# Side-chain replacements in a nanobody against a putative nucleotidyltransferase

## The starting design

The starting design is a 123-residue nanobody (VHH), modeled against one face of a putative nucleotidyltransferase from Pseudomonadota. Every structure here is computed, and every statement about binding is a prediction drawn from the modeled interface rather than a measurement.

Target sequence: MTFDITTYHFYQKLIQLPFVEKIILFGSRANGTFRPKSDIDIAIFCPSADTYQWNEVLNIIEDADTLLSIDCINLNDLPSNSSLKATIEANGIVIYEKIKS

Starting nanobody: QVQLQESGGGLVQAGGSLRLSCTTSGLTGILYQMSWFRQAPGEEREFVGAIVIRDGSTDYADSVKGRFTISRDNAKNTFYLQMNSLKTEDTAVYYCAAIIIDPERGYPLKRYWGQGTQVTVSS

Predicted starting complex, target first:
Amino acid sequence: MTFDITTYHFYQKLIQLPFVEKIILFGSRANGTFRPKSDIDIAIFCPSADTYQWNEVLNIIEDADTLLSIDCINLNDLPSNSSLKATIEANGIVIYEKIKS
Amino acid sequence: QVQLQESGGGLVQAGGSLRLSCTTSGLTGILYQMSWFRQAPGEEREFVGAIVIRDGSTDYADSVKGRFTISRDNAKNTFYLQMNSLKTEDTAVYYCAAIIIDPERGYPLKRYWGQGTQVTVSS
Repeated sequence: MTFDITTYHFYQKLIQLPFVEKIILFGSRANGTFRPKSDIDIAIFCPSADTYQWNEVLNIIEDADTLLSIDCINLNDLPSNSSLKATIEANGIVIYEKIKS
Repeated sequence: QVQLQESGGGLVQAGGSLRLSCTTSGLTGILYQMSWFRQAPGEEREFVGAIVIRDGSTDYADSVKGRFTISRDNAKNTFYLQMNSLKTEDTAVYYCAAIIIDPERGYPLKRYWGQGTQVTVSS
């Protein structure tokens, strides 16, 4: 059985949100060290999102169509000097990027 | 063992006012945001408003703007939802929700929910 995060309903719902600009898969599923029960770690780039919009993201994550734990990070909450932010940007896999008009 | 406790719900006439409280305990990290949601029978849970702890900024759903106000009492770890000019469509179970910063990671990770308090607005 293959794992493809882009086939999940939660992924499909996230990419329909107009304020979501990019989704990055990180952690063990991005670097190939994951096990079947490993968490799903995603970072979302949504610089214009307000508190209402970020809570919509969390609603989608909490109702996700998987029993796996999902860690969902608002990338703008990470400081520019964060080692986690640097790791996500260097080693993460971009699984969605909104097309600019 | 983060716990949120709502109180202050009840029955009120349309046009009236009610103040809900949300008290936090058992925090394992730093409180980042407090939000209020509501759910009427047969409906999906609806965002009401939020306050960001660091700068005190607030945001509200269009349906409640100008009528509802979120505030906090820093001394008591208590948050309030002041509801004015209540309408029958405001009848719902009201929930508070907290987003907590994990001190090891330094970013918000998890949203915790209260048990809910019933608000009933009679015509």

Residues are numbered sequentially along each chain, not by an antibody scheme. The nanobody lies along a target helix running from Thr51 to Glu62, which it meets with framework Phe37, Phe47 and Trp113 and with all three CDR loops. CDR3 also reaches the target's Asp71, Ile73, Asp77, Leu78 and Leu84. Each step makes two replacements in the parent sequence, the best design so far, and is compared with it.

## Step 1: proline 103 to isoleucine, leucine 109 to glutamine

Neither Pro103 nor Leu109, both in CDR3, touches the target consistently. With the two replacements, predicted affinity increases, and this variant becomes the parent sequence.

Ile103 likewise makes no steady contact. Gln109 hydrogen-bonds to target Trp54 and Asp77, rests against Trp54, and forms a backbone hydrogen bond with Cys72. Elsewhere, nanobody Ser35 gains a hydrogen bond to target Asn55 and Arg105 a salt bridge to Asp39, while Tyr107 leaves Ile73 and Pro108 leaves Asp77. An amide plausibly suits this partly polar site better than leucine, although an indirect effect of Ile103 cannot be excluded.

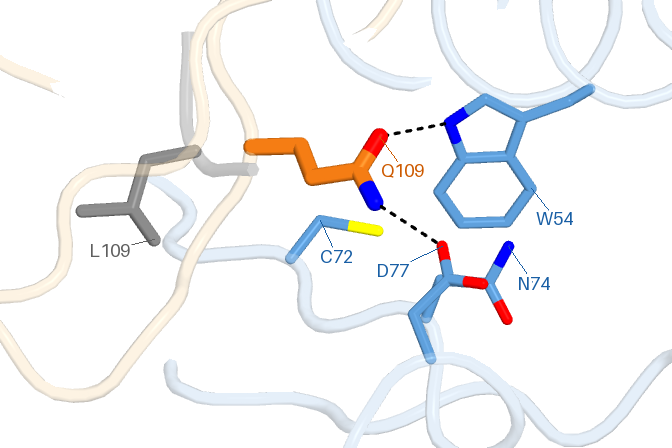
Leucine 109 to glutamine, with the old side chain in gray, the new one in orange, and target Trp54, Cys72, Asn74 and Asp77 in blue. Dashes in these pictures mark polar contacts in a single prediction; some don't hold up in repeat predictions, and the text doesn't count them.

## Step 2: aspartate 59 to histidine, arginine 111 to tyrosine

Asp59 in CDR2 contacts and hydrogen-bonds to target Thr51. Arg111 in CDR3 hydrogen-bonds to target Asn55 and Asn59, lies against Leu58, and forms a salt bridge with Glu62.

The calculation strongly disfavors the pair and yields no reliable complex, so the parent sequence stays. Tyrosine cannot supply arginine's charge or its several hydrogen-bond donors, which may explain part of the loss.

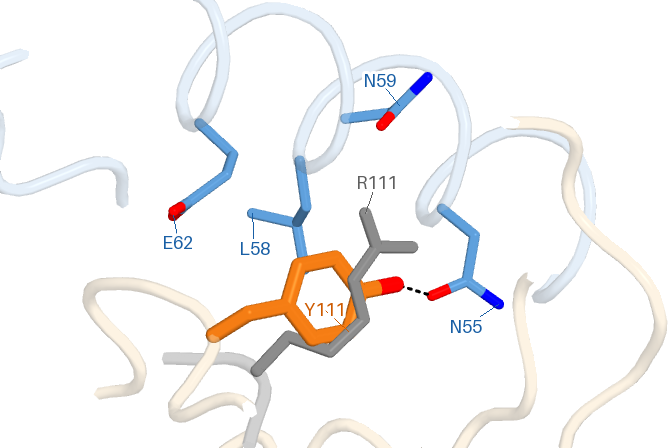
Arginine 111 to tyrosine, beside target Asn55, Leu58, Asn59 and Glu62.

## Step 3: tyrosine 107 to leucine, glutamine 109 to phenylalanine

Tyr107 in CDR3 covers target Leu78 and Leu84, while Gln109 bonds to Trp54, Cys72 and Asp77. Predicted affinity decreases sharply, and neither replacement is kept.

The nanobody's placement becomes uncertain. Phenylalanine has no side-chain hydrogen-bonding group, and leucine probably covers less of the hydrophobic patch than a ring does.

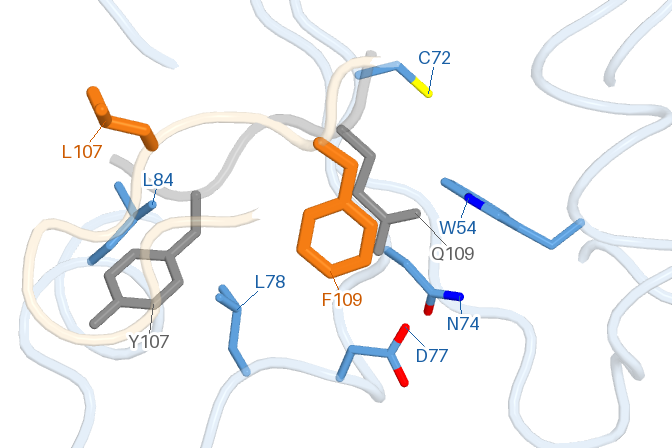
Glutamine 109 to phenylalanine and tyrosine 107 to leucine, near target Trp54, Asp77, Leu78 and Leu84.

## Step 4: arginine 105 to serine, arginine 111 to lysine

Arg105 in CDR3 forms salt bridges with target Asp39 and Asp71, and Arg111 forms one with Glu62. The change is computed to be highly unfavorable and is dropped.

No dependable binding geometry emerges. Serine gives up the charge altogether, while lysine keeps it but lacks the broad guanidinium group that can serve several partners at once. Either could account for the result.

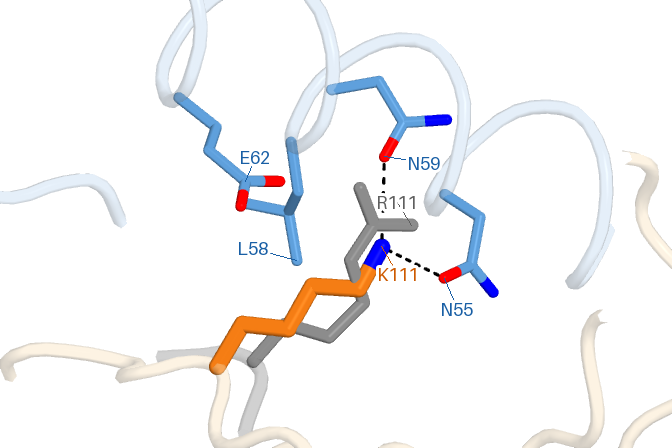
Arginine 111 to lysine, with target Asn55, Leu58, Asn59 and Glu62.

## Step 5: isoleucine 99 to tryptophan, arginine 111 to isoleucine

Ile99 in CDR3 and Arg111 both rest on target Leu58. The variant is heavily disfavored by the calculation, leaving the parent sequence unchanged.

Its position on the target is unresolved. Tryptophan may crowd the helix, and isoleucine at 111 cannot replace the polar bonds to target Asn55, Asn59 and Glu62.

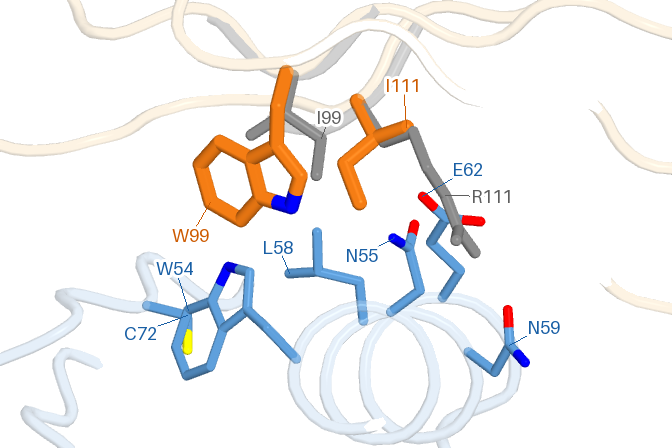
Arginine 111 to isoleucine and isoleucine 99 to tryptophan, overlaid on the parent complex near target Asn55, Leu58 and Glu62.

## Step 6: glutamine 109 to asparagine, lysine 110 to tyrosine

Gln109 bridges target Trp54 and Asp77, whereas its neighbor Lys110 has no lasting contact. A large decrease in predicted affinity follows, and the pair is set aside.

The model settles on no clear arrangement. Asparagine is one methylene shorter and may not reach glutamine's partners, though Tyr110 could also disturb the loop.

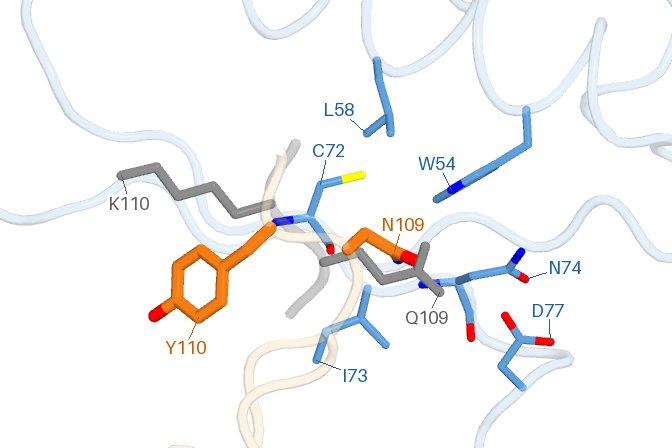
Glutamine 109 to asparagine and lysine 110 to tyrosine, superposed on the parent complex by target Trp54, Cys72 and Asp77.

## Step 7: serine 35 to arginine, aspartate 59 to glycine

Ser35 in CDR1 hydrogen-bonds to target Asn55, and Asp59 to Thr51. These replacements are computed to be very unfavorable and are not retained.

No trustworthy complex results. Arginine is probably too long for serine's space against the helix, and glycine removes the side chain that bonds to target Thr51.

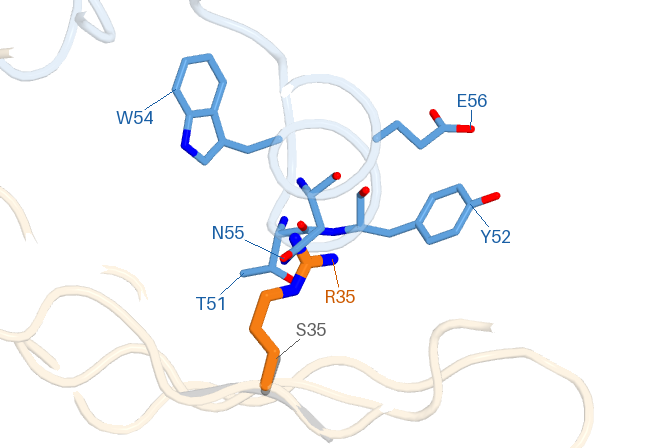
Serine 35 to arginine, overlaid on the parent complex near target Thr51, Trp54 and Asn55.

## Step 8: tyrosine 107 to glycine, glutamine 109 to tyrosine

Tyr107 sits on target Leu78 and Leu84, and Gln109 is hydrogen-bonded to Trp54, Cys72 and Asp77. Predicted affinity decreases steeply, so the parent sequence stands.

Gly107 only grazes target Leu84. Tyr109 lies against target Ile73, Asn74 and Asp77 but makes none of glutamine's hydrogen bonds, and Arg105 loses its salt bridge to Asp39. The new packing apparently cannot offset the uncovered leucines and the missing polar bonds.

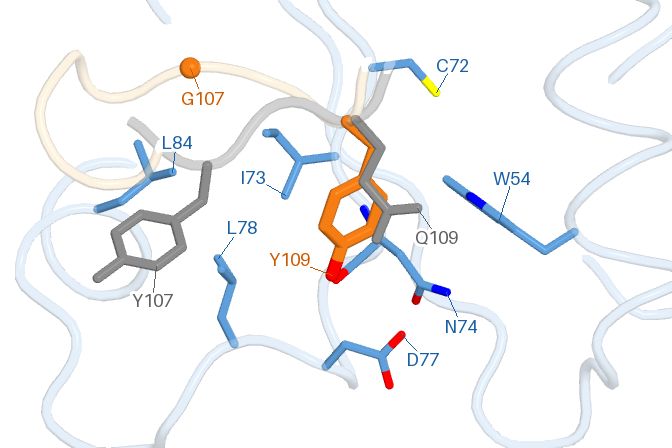
Glutamine 109 to tyrosine and tyrosine 107 to glycine, among target Trp54, Ile73, Asn74, Asp77, Leu78 and Leu84.

## Step 9: aspartate 59 to glutamate, tyrosine 107 to glutamate

Asp59 bonds to target Thr51, and Tyr107 covers Leu78 and Leu84. The calculation disfavors this combination by a wide margin, and it is discarded.

The binding mode is poorly defined. A carboxylate is ill suited to two leucines, and the longer acid at 59 may misalign the bond to target Thr51.

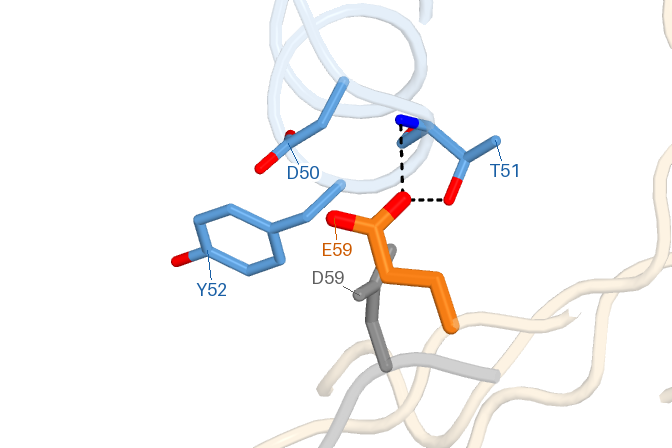
Aspartate 59 to glutamate, beside target Asp50, Thr51 and Tyr52.

## Step 10: serine 35 to glutamate, aspartate 59 to serine

Ser35 and Asp59 hydrogen-bond to the target helix at Asn55 and Thr51, respectively. Predicted affinity decreases greatly, and the parent sequence is kept.

The model cannot place the nanobody with certainty. Glu35 may bury a charge in a tight space, while Ser59 may fall short of target Thr51.

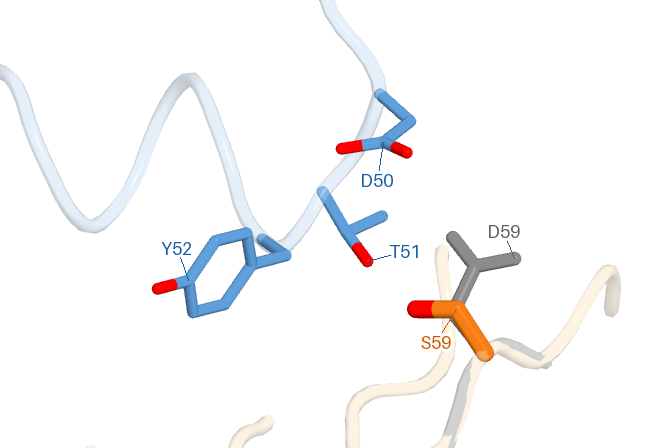
Aspartate 59 to serine, superposed on the parent complex by target Asp50, Thr51 and Tyr52.

## Step 11: arginine 105 to tyrosine, glutamine 109 to glycine

Arg105 pairs with target Asp39 and Asp71, and the Gln109 side chain with Trp54 and Asp77. The variant is computed to be far less favorable and goes no further.

It has no well-supported orientation, plausibly because CDR3 loses two polar anchors at once.

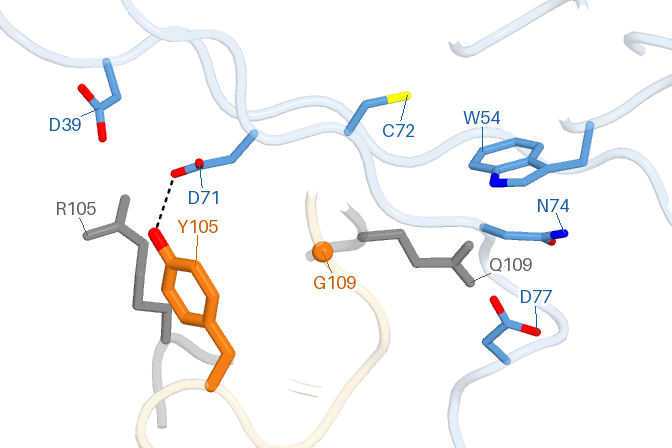
Glutamine 109 to glycine and arginine 105 to tyrosine, with target Asp39, Trp54, Asp71 and Asp77.

## Step 12: aspartate 59 to arginine, glycine 106 to arginine

Asp59 bonds to target Thr51, and Gly106 in CDR3 brushes Ile73 and Leu84. Both replacements are abandoned, as the calculation strongly disfavors them together.

No credible complex forms in the model. Arg59 might be expected to suit the nearby target Asp50, but any such benefit is apparently outweighed, perhaps by a bulky charge at 106 facing hydrophobic residues.

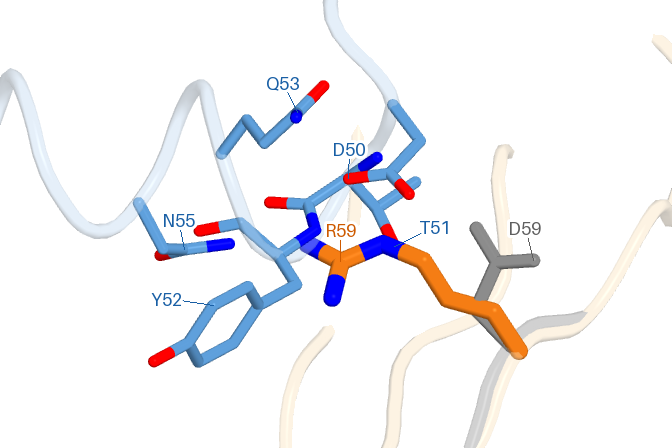
Aspartate 59 to arginine, overlaid on the parent complex near target Asp50, Thr51 and Tyr52.

## Step 13: tyrosine 32 to serine, valine 52 to lysine

Tyr32 in CDR1 contacts and hydrogen-bonds to target Asp77, while Val52 in CDR2 scarcely reaches Thr51. The pair is favored by the calculation and enters the parent sequence.

Ser32 largely lets go of target Asp77, and Lys52 now lies against Thr51. Nanobody Asp59 adds a hydrogen bond to the Thr51 backbone and meets target Asp50 despite their like charges, while Trp113 loses its bond to Glu62. A closer fit at this end of the helix may explain the gain, but the two replacements are not separated.

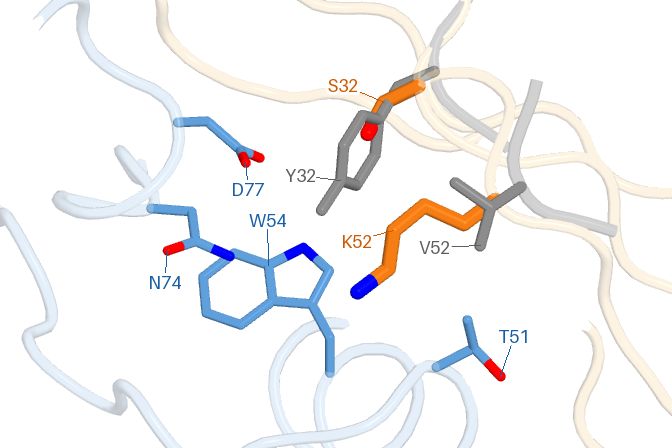
Tyrosine 32 to serine and valine 52 to lysine, near target Thr51, Trp54 and Asp77.

## Step 14: tyrosine 107 to tryptophan, glutamine 109 to glutamate

Tyr107 rests on target Leu78 and Leu84, and Gln109 bonds to Trp54, Cys72 and Asp77. Predicted affinity increases, and both replacements carry forward.

Trp107 keeps the two leucines and adds target Pro79. Glu109 retains the contacts with target Trp54 and Cys72, but trades the Asp77 hydrogen bond for a close like charge. The larger ring may more than repay that cost, although neither replacement is tested alone.

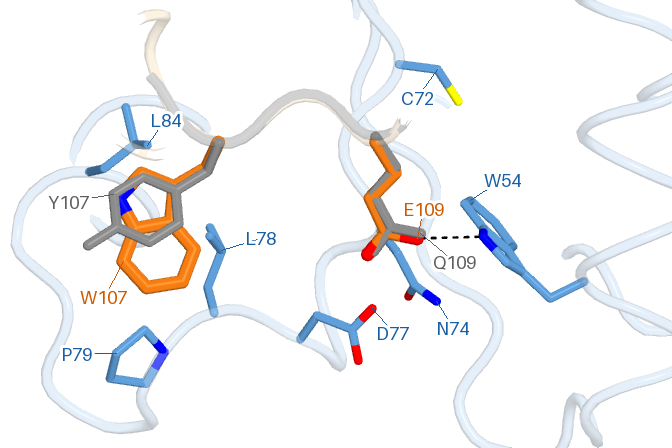
Glutamine 109 to glutamate and tyrosine 107 to tryptophan, with target Trp54, Cys72, Asp77, Leu78, Pro79 and Leu84.

## Step 15: isoleucine 99 to arginine, proline 108 to tyrosine

Ile99 touches target Leu58, and Pro108 in CDR3 now sits against Asp71. The result is computed to be highly unfavorable, and the parent sequence holds.

The docking geometry is ambiguous. Arginine brings a charge to a hydrophobic contact, and losing proline may loosen the loop.

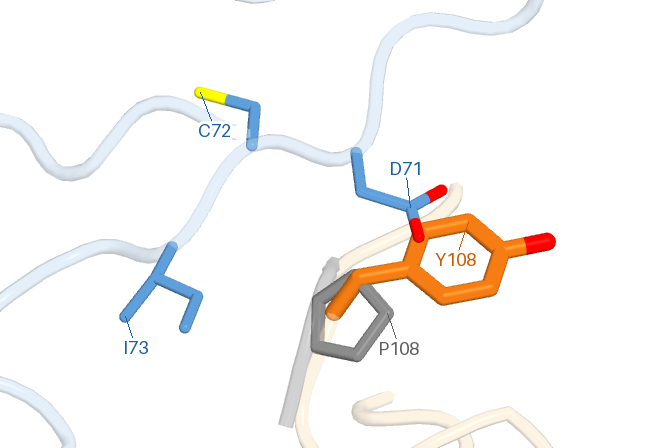
Proline 108 to tyrosine, superposed on the parent complex by target Asp71, Cys72 and Ile73.

## Step 16: isoleucine 101 to histidine, arginine 105 to tyrosine

Ile101 in CDR3 lies against target Asp77, and Arg105 bridges Asp39 and Asp71. Predicted affinity decreases substantially, so neither replacement is adopted.

His101 makes only marginal contact with target Asp77, as does Tyr105 with Leu84. Nanobody Trp107 moves from target Leu78 and Pro79 to Phe26, Asp41 and Asp71, suggesting that the salt bridges help hold the loop in position.

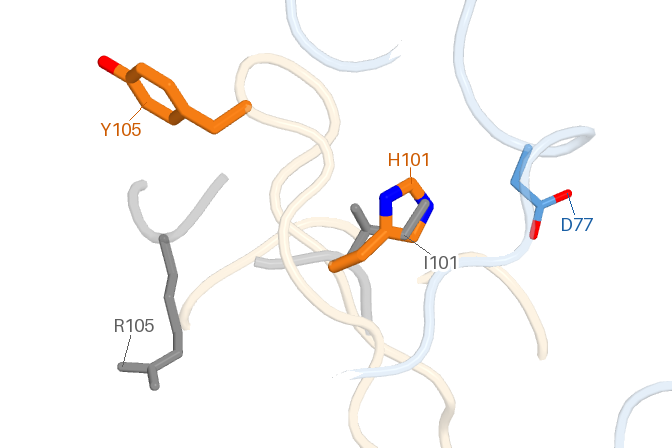
Arginine 105 to tyrosine and isoleucine 101 to histidine near target Asp77, with the parent nanobody overlaid on the variant's complex.

## Step 17: alanine 50 to isoleucine, proline 108 to leucine

Ala50 in CDR2 contacts target Thr51, and Pro108 contacts Asp71. The calculation disfavors the variant severely, and it is not carried forward.

No convincing placement is found. Isoleucine may overfill the space beside target Thr51, and leucine lacks proline's backbone restraint.

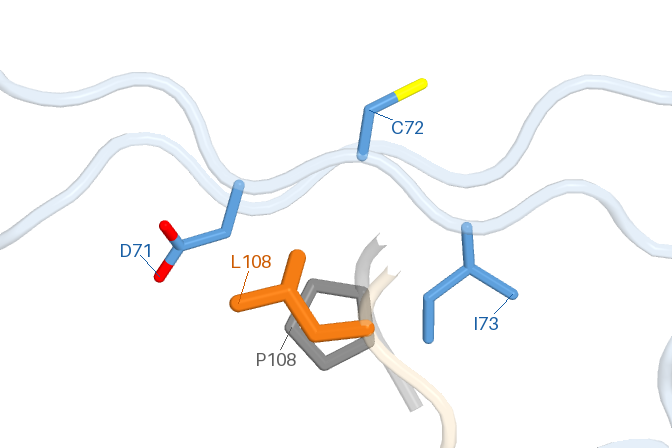
Proline 108 to leucine, beside target Asp71, Cys72 and Ile73.

## Step 18: aspartate 59 to tyrosine, arginine 111 to glycine

Asp59 bonds to the side chain and backbone of target Thr51, while Arg111 engages Asn55, Leu58, Asn59 and Glu62. A large decrease in predicted affinity leaves the parent sequence in place.

The complex is again indeterminate, probably because the nanobody loses its hold on both ends of the helix.

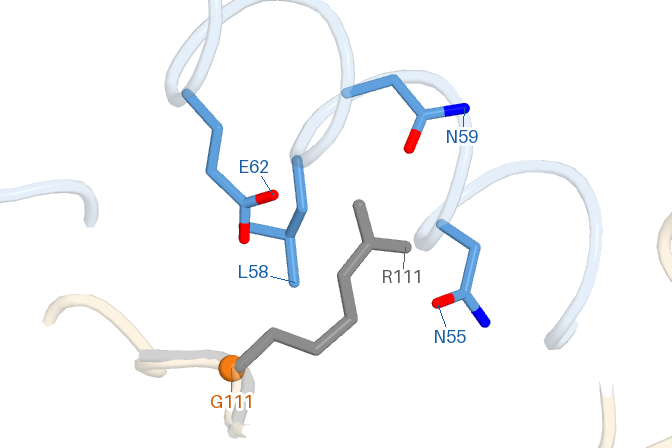
Arginine 111 to glycine, overlaid on the parent complex near target Asn55, Leu58, Asn59 and Glu62.

## The final design

The best design is the one from step 14. It has a confidently modeled interface and far higher predicted affinity than the start, from which it differs by Ser32, Lys52, Ile103, Trp107 and Glu109.

Final nanobody: QVQLQESGGGLVQAGGSLRLSCTTSGLTGILSQMSWFRQAPGEEREFVGAIKIRDGSTDYADSVKGRFTISRDNAKNTFYLQMNSLKTEDTAVYYCAAIIIDIERGWPEKRYWGQGTQVTVSS

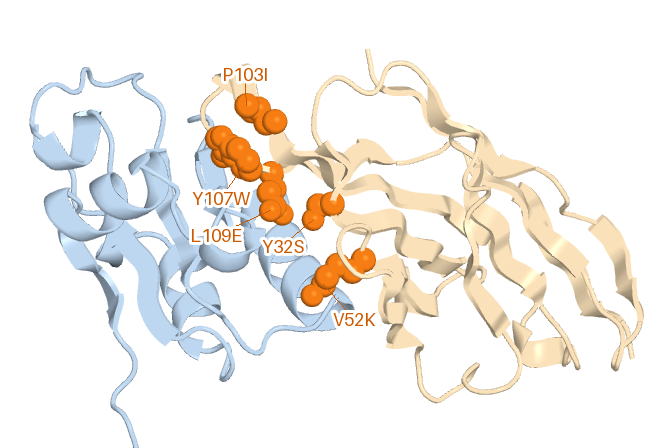
The final complex, with the target in pale blue, the nanobody in pale orange, and side chains that differ from the start as orange spheres.

## What the target wants from a binder

Because replacements come in pairs, preferences at single positions are inferences. Along the target helix, the predictions favor nanobody Asp59 bonded to Thr51, small residues at 35 and 50, Ile99 on Leu58, and Arg111 spanning Asn55, Asn59 and Glu62. Nanobody Gln33, Phe37, Phe47 and Lys52 complete this surface.

Beyond the helix, they favor Arg105 against target Asp39 and Asp71, proline at 108, and a large aromatic at 107, with tryptophan covering Leu78, Pro79 and Leu84. Position 109 appears to need the length and polar tip of glutamine or glutamate to bond with target Trp54.

The predictions argue against losing either arginine, even for lysine at 111, and against replacing Asp59, despite its proximity to target Asp50. They also disfavor added bulk at 35, 50, 99 and 106, a smaller or charged residue at 107, and a short or aromatic one at 109.